Engineer: How does an antibody grip a helical surface crowded with acidic side chains, yet broken up by greasy and basic patches? The target is a lysozyme inhibitor LprI-like N-terminal domain-containing protein from Paracoccaceae.

Target sequence: MTRPILSATLLCLWALPALSQTPDCANTMVQYELNICAEMDWQEADDDLNRAYKEVMAEMKAMDTNLPPELQGAEDALRSAQRAWIDYRDANCSTAGFQMRGGSAERLVVYGCLRQMTLERTEELRALVAF

Starting Fv, numbered sequentially along each chain: VH: EVQLLESGGGVVQPGGSLRLSCAASGFTLSNHTMNWVRQAPGRGLEWVSAIRRRDGKTYYADSVKGRFTISRDNSKNTLYLQMNSLRAEDTAVYYCAKHSIQKIVSGITTVMDYWGQGTLVTVSS VL: DIVMTQSPLSLPVTPGEPASISCRSSQSLLNTDGYNKLDWYLQKPGQSPQLLIYLASNRLSGVPDRFSGSGSGTDFTLKISRVEAEDVGVYYCMQAFVYPYTFGQGTRLEIK

Predicted complex (target, then binder):
Amino acid sequence: MTRPILSATLLCLWALPALSQTPDCANTMVQYELNICAEMDWQEADDDLNRAYKEVMAEMKAMDTNLPPELQGAEDALRSAQRAWIDYRDANCSTAGFQMRGGSAERLVVYGCLRQMTLERTEELRALVAF
Amino acid sequence: EVQLLESGGGVVQPGGSLRLSCAASGFTLSNHTMNWVRQAPGRGLEWVSAIRRRDGKTYYADSVKGRFTISRDNSKNTLYLQMNSLRAEDTAVYYCAKHSIQKIVSGITTVMDYWGQGTLVTVSS
Amino acid sequence: DIVMTQSPLSLPVTPGEPASISCRSSQSLLNTDGYNKLDWYLQKPGQSPQLLIYLASNRLSGVPDRFSGSGSGTDFTLKISRVEAEDVGVYYCMQAFVYPYTFGQGTRLEIK
């Protein structure tokens, strides 16, 4: 005995909260969960990049305040570099995702690429003001 | 279901120390980013600290950095906040809060959607 | 740290009337994934805070559709199309873009 269309519609909307539990990312072998875990891993790398960018931007602004106006530009250079890097990141990882185009692992490949590029960019930014 | 129960609040003198606990049930603590958020009497909310799922990276508000330490004991499924060098401005109700996944069009996000009832810390002479 | 500024700080409303709360951030909350990392909370009298809206405009399951969020970048708005008595409390915006996370000062919504 099946309920008609109304029940299916309500179940679809209600079913979205069923994803509130985080997968066991250390042990899962289910592709759907692996994709979620990869997305979370990238989001955490992105959070770390946002912190690094904030810290490095503060140093670039401080550098500019110590320069005559005609020699300033550190803040603008960093902002421009980061915007170009984001465009490159997105295009590069879209390209990488074509290895699994249309398959359930496409998102896994894209998020893995995004994560790796983001970790490397964080290290590049910290090296600008490290030591 | 998901439950968060804070404890360890009380009255302490300035310069003193206190450890807050947040007992979690219905989920594995280390799989979720956990937060402490406080609210001084009659005042607004202030985020205090977070510990990141799995790798345990920690973050602090500037007002508490160097004095407070967030930690967890995965075997007890319990979150802690060690508070040292307490000041009058640390007087507040302290909430623990859990991140959960929400589905969005492009993938997922995490949100701070489960909160405990809070435990009161009073720092006074 | 990102400063979050709410207005008004006090909002008396007649039941059945609309309400609007503004939240401004000292810098853009738009992340490179295309989402604004701005959440709205309600704290009802004597209760813990509860999440209403995440990513500027997404209602959490169980939140009435009279609540809506909008805005992008640095300017955000929470709207209640018809205020009910149960909507009384303090509303907070919070940025989740970069640690440390920060809240607005709160907007106290009261029935007059």

Analyst: It starts by pairing charges: heavy-chain R52, R53 and K57 meet the target's D41, E44 and D48, while the light chain lies around target N50, R51 and K54. All structures and binding outcomes here are computed, not measured. Each round is compared with the template, the best design so far.

Engineer: What comes of heavy-chain I101V and I108V with light-chain Q27W?

Analyst: Predicted affinity is higher, and this becomes the template. Light-chain Q27 has no steady contact, whereas tryptophan spreads against target Y53, K54 and M57, plausibly burying nonpolar surface. Heavy-chain V101 stays on target T22 and M40, moving its backbone hydrogen bond from S20 to T22, and V108 keeps the isoleucine's contacts. The pose shifts, and no single substitution can take the credit.

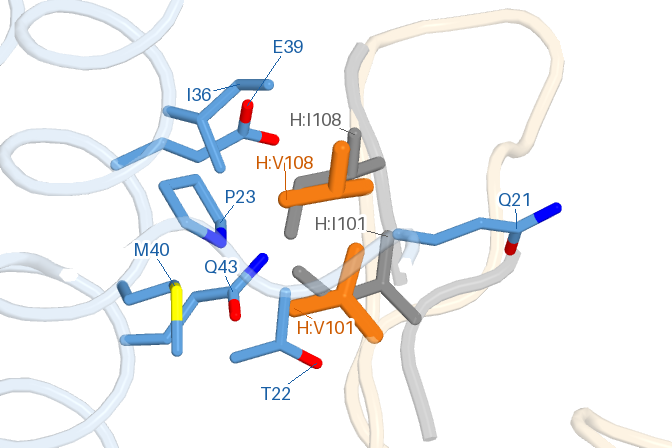
Heavy-chain I101V and I108V near target T22, I36, E39 and M40, with old side chains gray, new ones orange and target residues blue. Throughout, dashed lines are the polar contacts of just the one model drawn; the description keeps to bonds found in a majority of the models.

Engineer: And light-chain Y35K with V98Y?

Analyst: Predicted binding is stronger, so both join the template. K35 forms a salt bridge with target E39, where tyrosine makes no steady contact. Light-chain V98 touches only target N50 in the previous template, but the larger Y98 also reaches R51 and K54. Either the charge pairing or the broader packing could help.

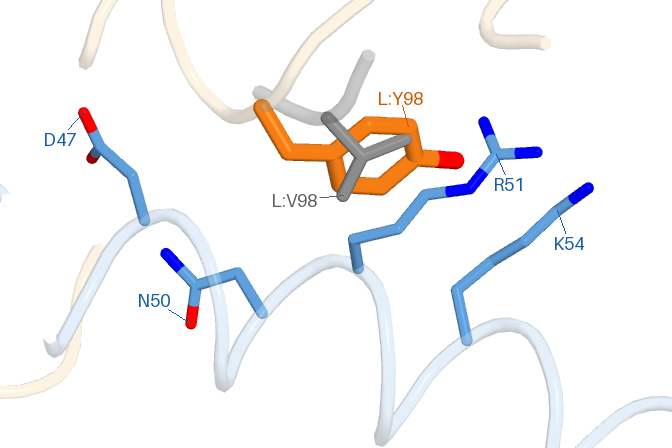
Light-chain V98Y with target D47, N50, R51 and K54.

Engineer: What about heavy-chain N31Y and V108K?

Analyst: The modelled interaction gets much weaker. N31 hydrogen-bonds to the target backbone at P23 and C25, and tyrosine loses both bonds. V108 rests on target I36 and E39, whereas lysine ends up against M29 in a different pose. A long, charged side chain may fit that snug spot badly, even beside an acid.

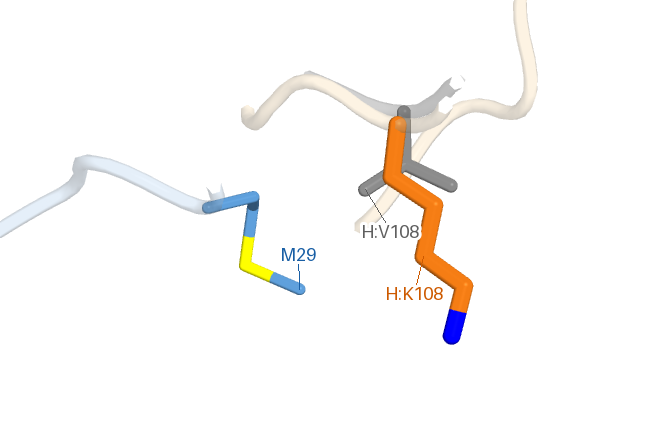
Heavy-chain V108K with target M29, the old binder laid onto the new pose.

Engineer: How do heavy-chain I104L and light-chain K37R fare?

Analyst: Predicted affinity is far lower. Neither residue at heavy-chain 104 steadily touches the target. Light-chain K37 forms a salt bridge with target D47, which arginine loses as the pose shifts. The charge is the same, so side-chain shape may matter.

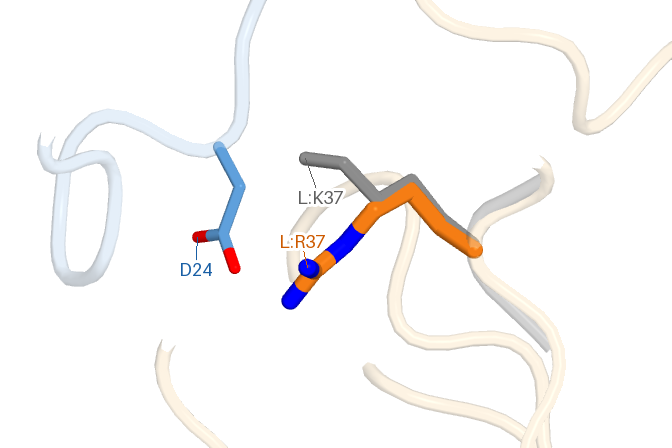
Light-chain K37R with target D24, the old binder laid onto the new pose.

Engineer: Suppose the heavy chain takes R54N and V101Y?

Analyst: That is a much poorer predicted binder. Asparagine gives up R54's contact with target C25. Tyrosine leaves V101's place among target T22, I36 and M40 for M29, and the shifted pose also breaks light-chain backbone hydrogen bonds to target N50 and R51.

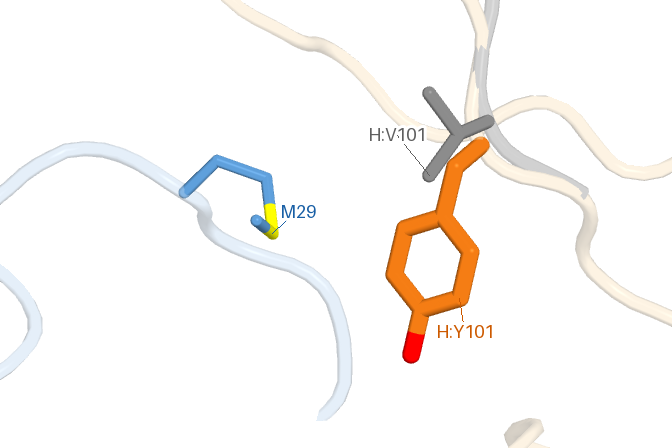
Heavy-chain V101Y with target M29, the old binder laid onto the new pose.

Engineer: What happens with heavy-chain R52Y and V101I?

Analyst: Predicted binding is weaker. Y52 hydrogen-bonds to target D41 and the M40 backbone, but cannot replace arginine's salt bridges to E44 and D48. Heavy-chain R53 loses E44 too. The restored I101 keeps T22 and M40 but lacks valine's I36 contact and backbone bond to T22. Losing charge pairs on this acidic stretch is a plausible cost.

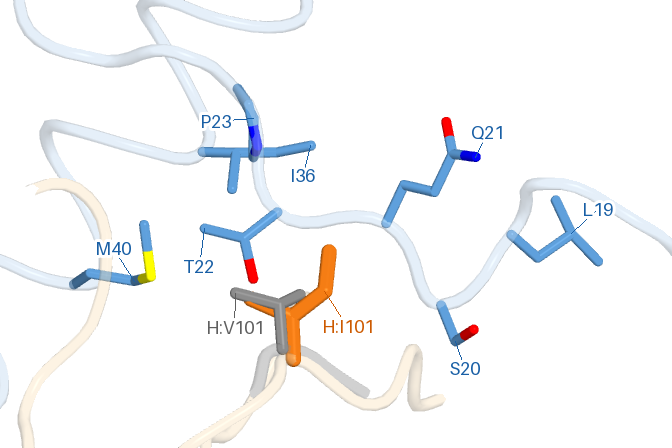
Heavy-chain V101I with target Q21, T22, I36 and M40.

Engineer: Take heavy-chain S106G with light-chain N31S and Y101L.

Analyst: Predicted affinity is much lower, and no reliable pose emerges. In the template, light-chain N31 hydrogen-bonds to target D46 and N50, while heavy-chain S106 and light-chain Y101 only graze the target. Serine may be too short for those bonds, or glycine may loosen its loop, but there are no new contacts to judge by.

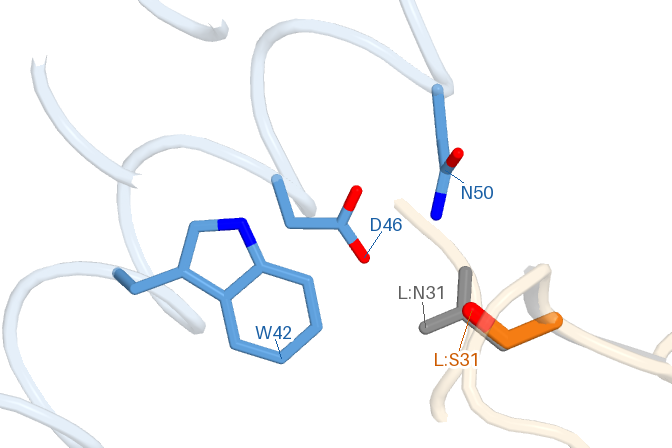
Light-chain N31S with target W42, D46 and N50, the variant laid onto the earlier pose.

Engineer: Where do light-chain W27M and S61H lead?

Analyst: The modelled interaction gets far weaker. The tryptophan's patch on target Y53, K54 and M57 is abandoned, and methionine lands by Q21 in another pose. Light-chain S61 only brushes the target, and histidine finds no lasting partner. A flexible chain may be a poor stand-in for a broad ring.

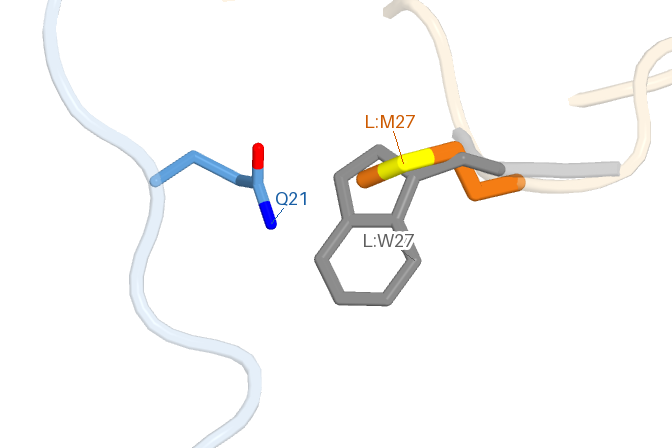
Light-chain W27M with target Q21, the old binder laid onto the new pose.

Engineer: And light-chain W27L with F97H?

Analyst: Predicted binding is much weaker. Leucine makes none of the tryptophan's contacts. F97 lies against target N50 and bonds to it through its backbone, while histidine merely skims P23 and D24. Both W27 replacements suggest that being hydrophobic is not enough there, though each comes with another substitution.

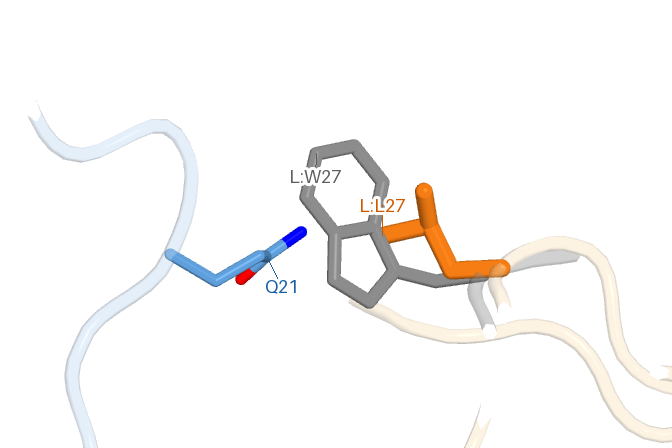
Light-chain W27L with target Q21, the old binder laid onto the new pose.

Engineer: What if heavy-chain V101Y is paired with light-chain D33N?

Analyst: Predicted affinity is lower. This time Y101 keeps the backbone bond to target T22 and spreads across S20 to P23 and I36, but loses valine's M40 contact. So the ring can be accommodated, though perhaps less snugly. Light-chain N33 touches target W42 just as aspartate does. Nearby, light-chain N31 loses its bonds to target D46 and N50, while T32 gains one to D46.

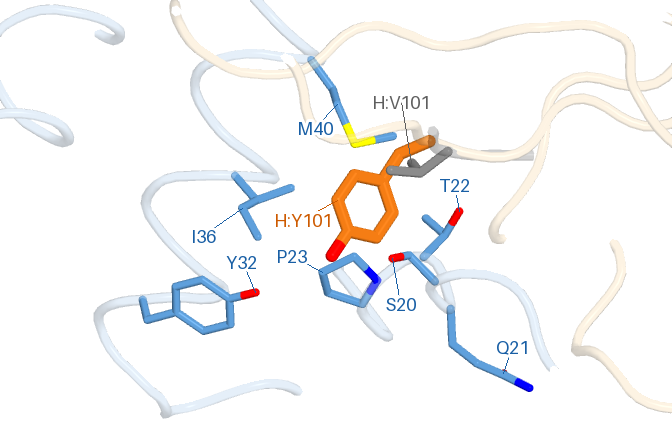
Heavy-chain V101Y with target S20, Q21, T22, P23, I36 and M40.

Engineer: How about heavy-chain R54F and Y59L?

Analyst: This is a far poorer predicted binder, with no dependable placement on the target. R54 sits against target C25 in the template, and Y59 hydrogen-bonds to D48, which leucine's side chain cannot do. Removing a positive charge and a hydroxyl near an acidic surface could both hurt.

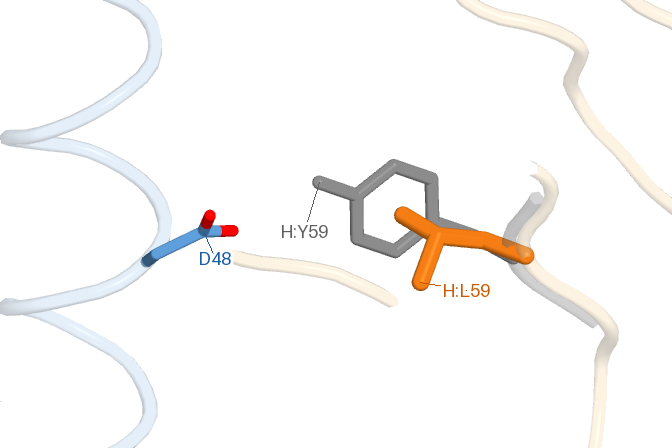
Heavy-chain Y59L with target D48, the variant laid onto the earlier pose.

Engineer: What do light-chain N31K and L60P do?

Analyst: Predicted binding is about the same, and the template stays. Lysine exchanges asparagine's hydrogen bonds to target D46 and N50 for salt bridges to D46 and D47. Light-chain 60 makes no steady contact either way. Heavy-chain T110 loses target M40 and light-chain F97 loses its bond to N50, which may offset the new charge pairs.

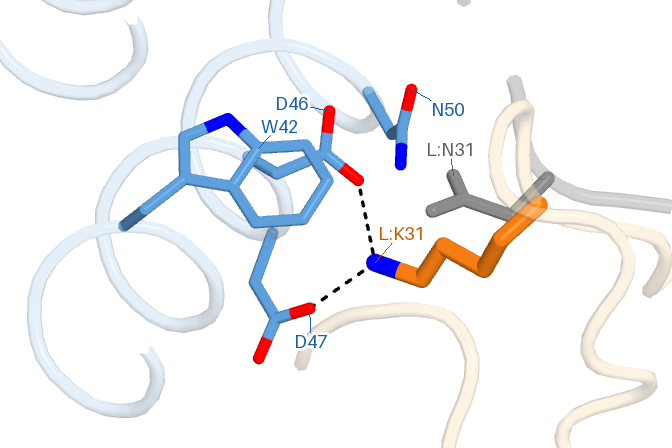
Light-chain N31K with target W42, D46, D47 and N50.

Engineer: And heavy-chain K103A with light-chain Y101F?

Analyst: The modelled interaction gets much weaker, without a trustworthy pose. The contacts don't explain it: heavy-chain K103 has no steady partner, and light-chain Y101 only grazes target D47.

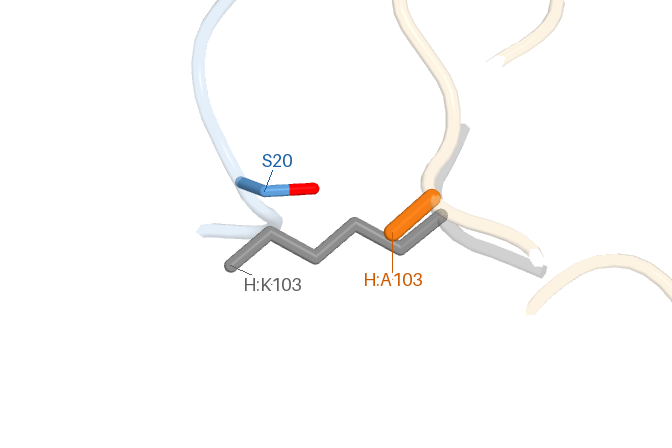
Heavy-chain K103A with target S20, the variant laid onto the earlier pose.

Engineer: What follows from light-chain D33I and Y99F?

Analyst: Predicted affinity is higher, and both enter the template. D33 touches only target W42, whereas isoleucine covers W42, Q43 and D46. F99 keeps tyrosine's backbone bond to target R51, which needs no hydroxyl. The neighbouring hydrogen bonds rearrange as they do in the D33N round, so the broader nonpolar packing seems a likelier explanation than that rearrangement or charge removal alone.

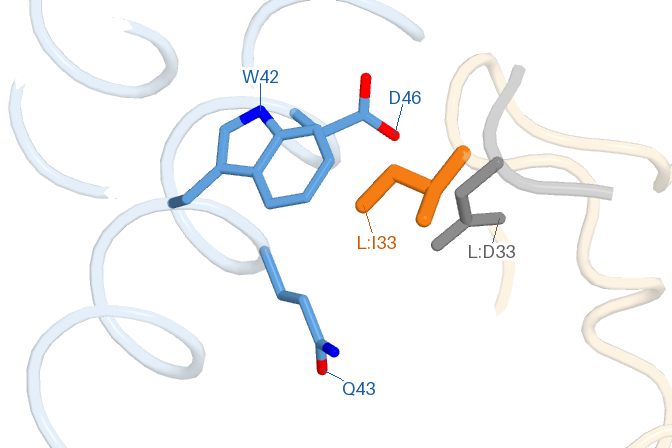
Light-chain D33I with target W42, Q43 and D46.

Engineer: Which design is best overall?

Analyst: This latest template, a far better predicted binder than the start, with a confidently modelled interface. It carries heavy-chain I101V and I108V, and light-chain Q27W, D33I, Y35K, V98Y and Y99F.

Final sequence: VH: EVQLLESGGGVVQPGGSLRLSCAASGFTLSNHTMNWVRQAPGRGLEWVSAIRRRDGKTYYADSVKGRFTISRDNSKNTLYLQMNSLRAEDTAVYYCAKHSVQKIVSGVTTVMDYWGQGTLVTVSS VL: DIVMTQSPLSLPVTPGEPASISCRSSWSLLNTIGKNKLDWYLQKPGQSPQLLIYLASNRLSGVPDRFSGSGSGTDFTLKISRVEAEDVGVYYCMQAFYFPYTFGQGTRLEIK

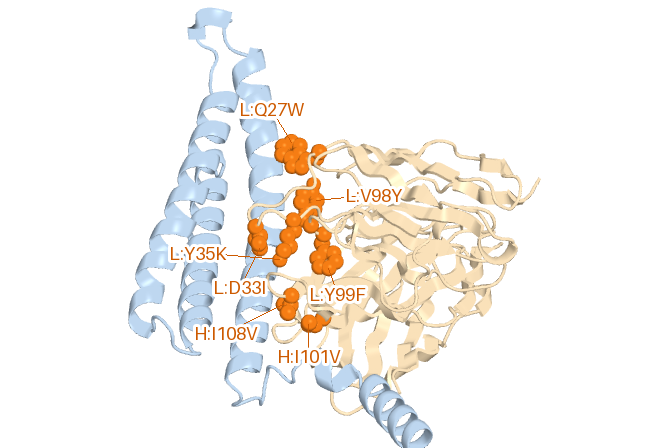
The whole final complex, with the target pale blue, the binder pale orange and side chains that differ from the start as orange spheres.

Engineer: So what does this target want from a binder?

Analyst: The predictions favor positive charges at heavy-chain 52, 53 and 57 facing target D41, E44 and D48, supported by the Y59 hydroxyl. Compact valines at heavy-chain 101 and 108 suit target T22, M40 and I36, while heavy-chain N31 and R54 hold the loop around C25.

On the light chain, they favor broad rings at 27, 97 and 98 along the target's N50 to M57 stretch, a branched nonpolar residue at 33 against W42, and T32 bonding to D46 and R89. Light-chain K35 is less certain, since its salt bridge is absent from the final interface.

Since substitutions come in groups, the warnings are inferences. The predictions argue against shrinking light-chain W27, enlarging the two heavy-chain valines, removing heavy-chain R52 or R54, and assuming that conservative swaps such as light-chain K37R or Y101F are harmless.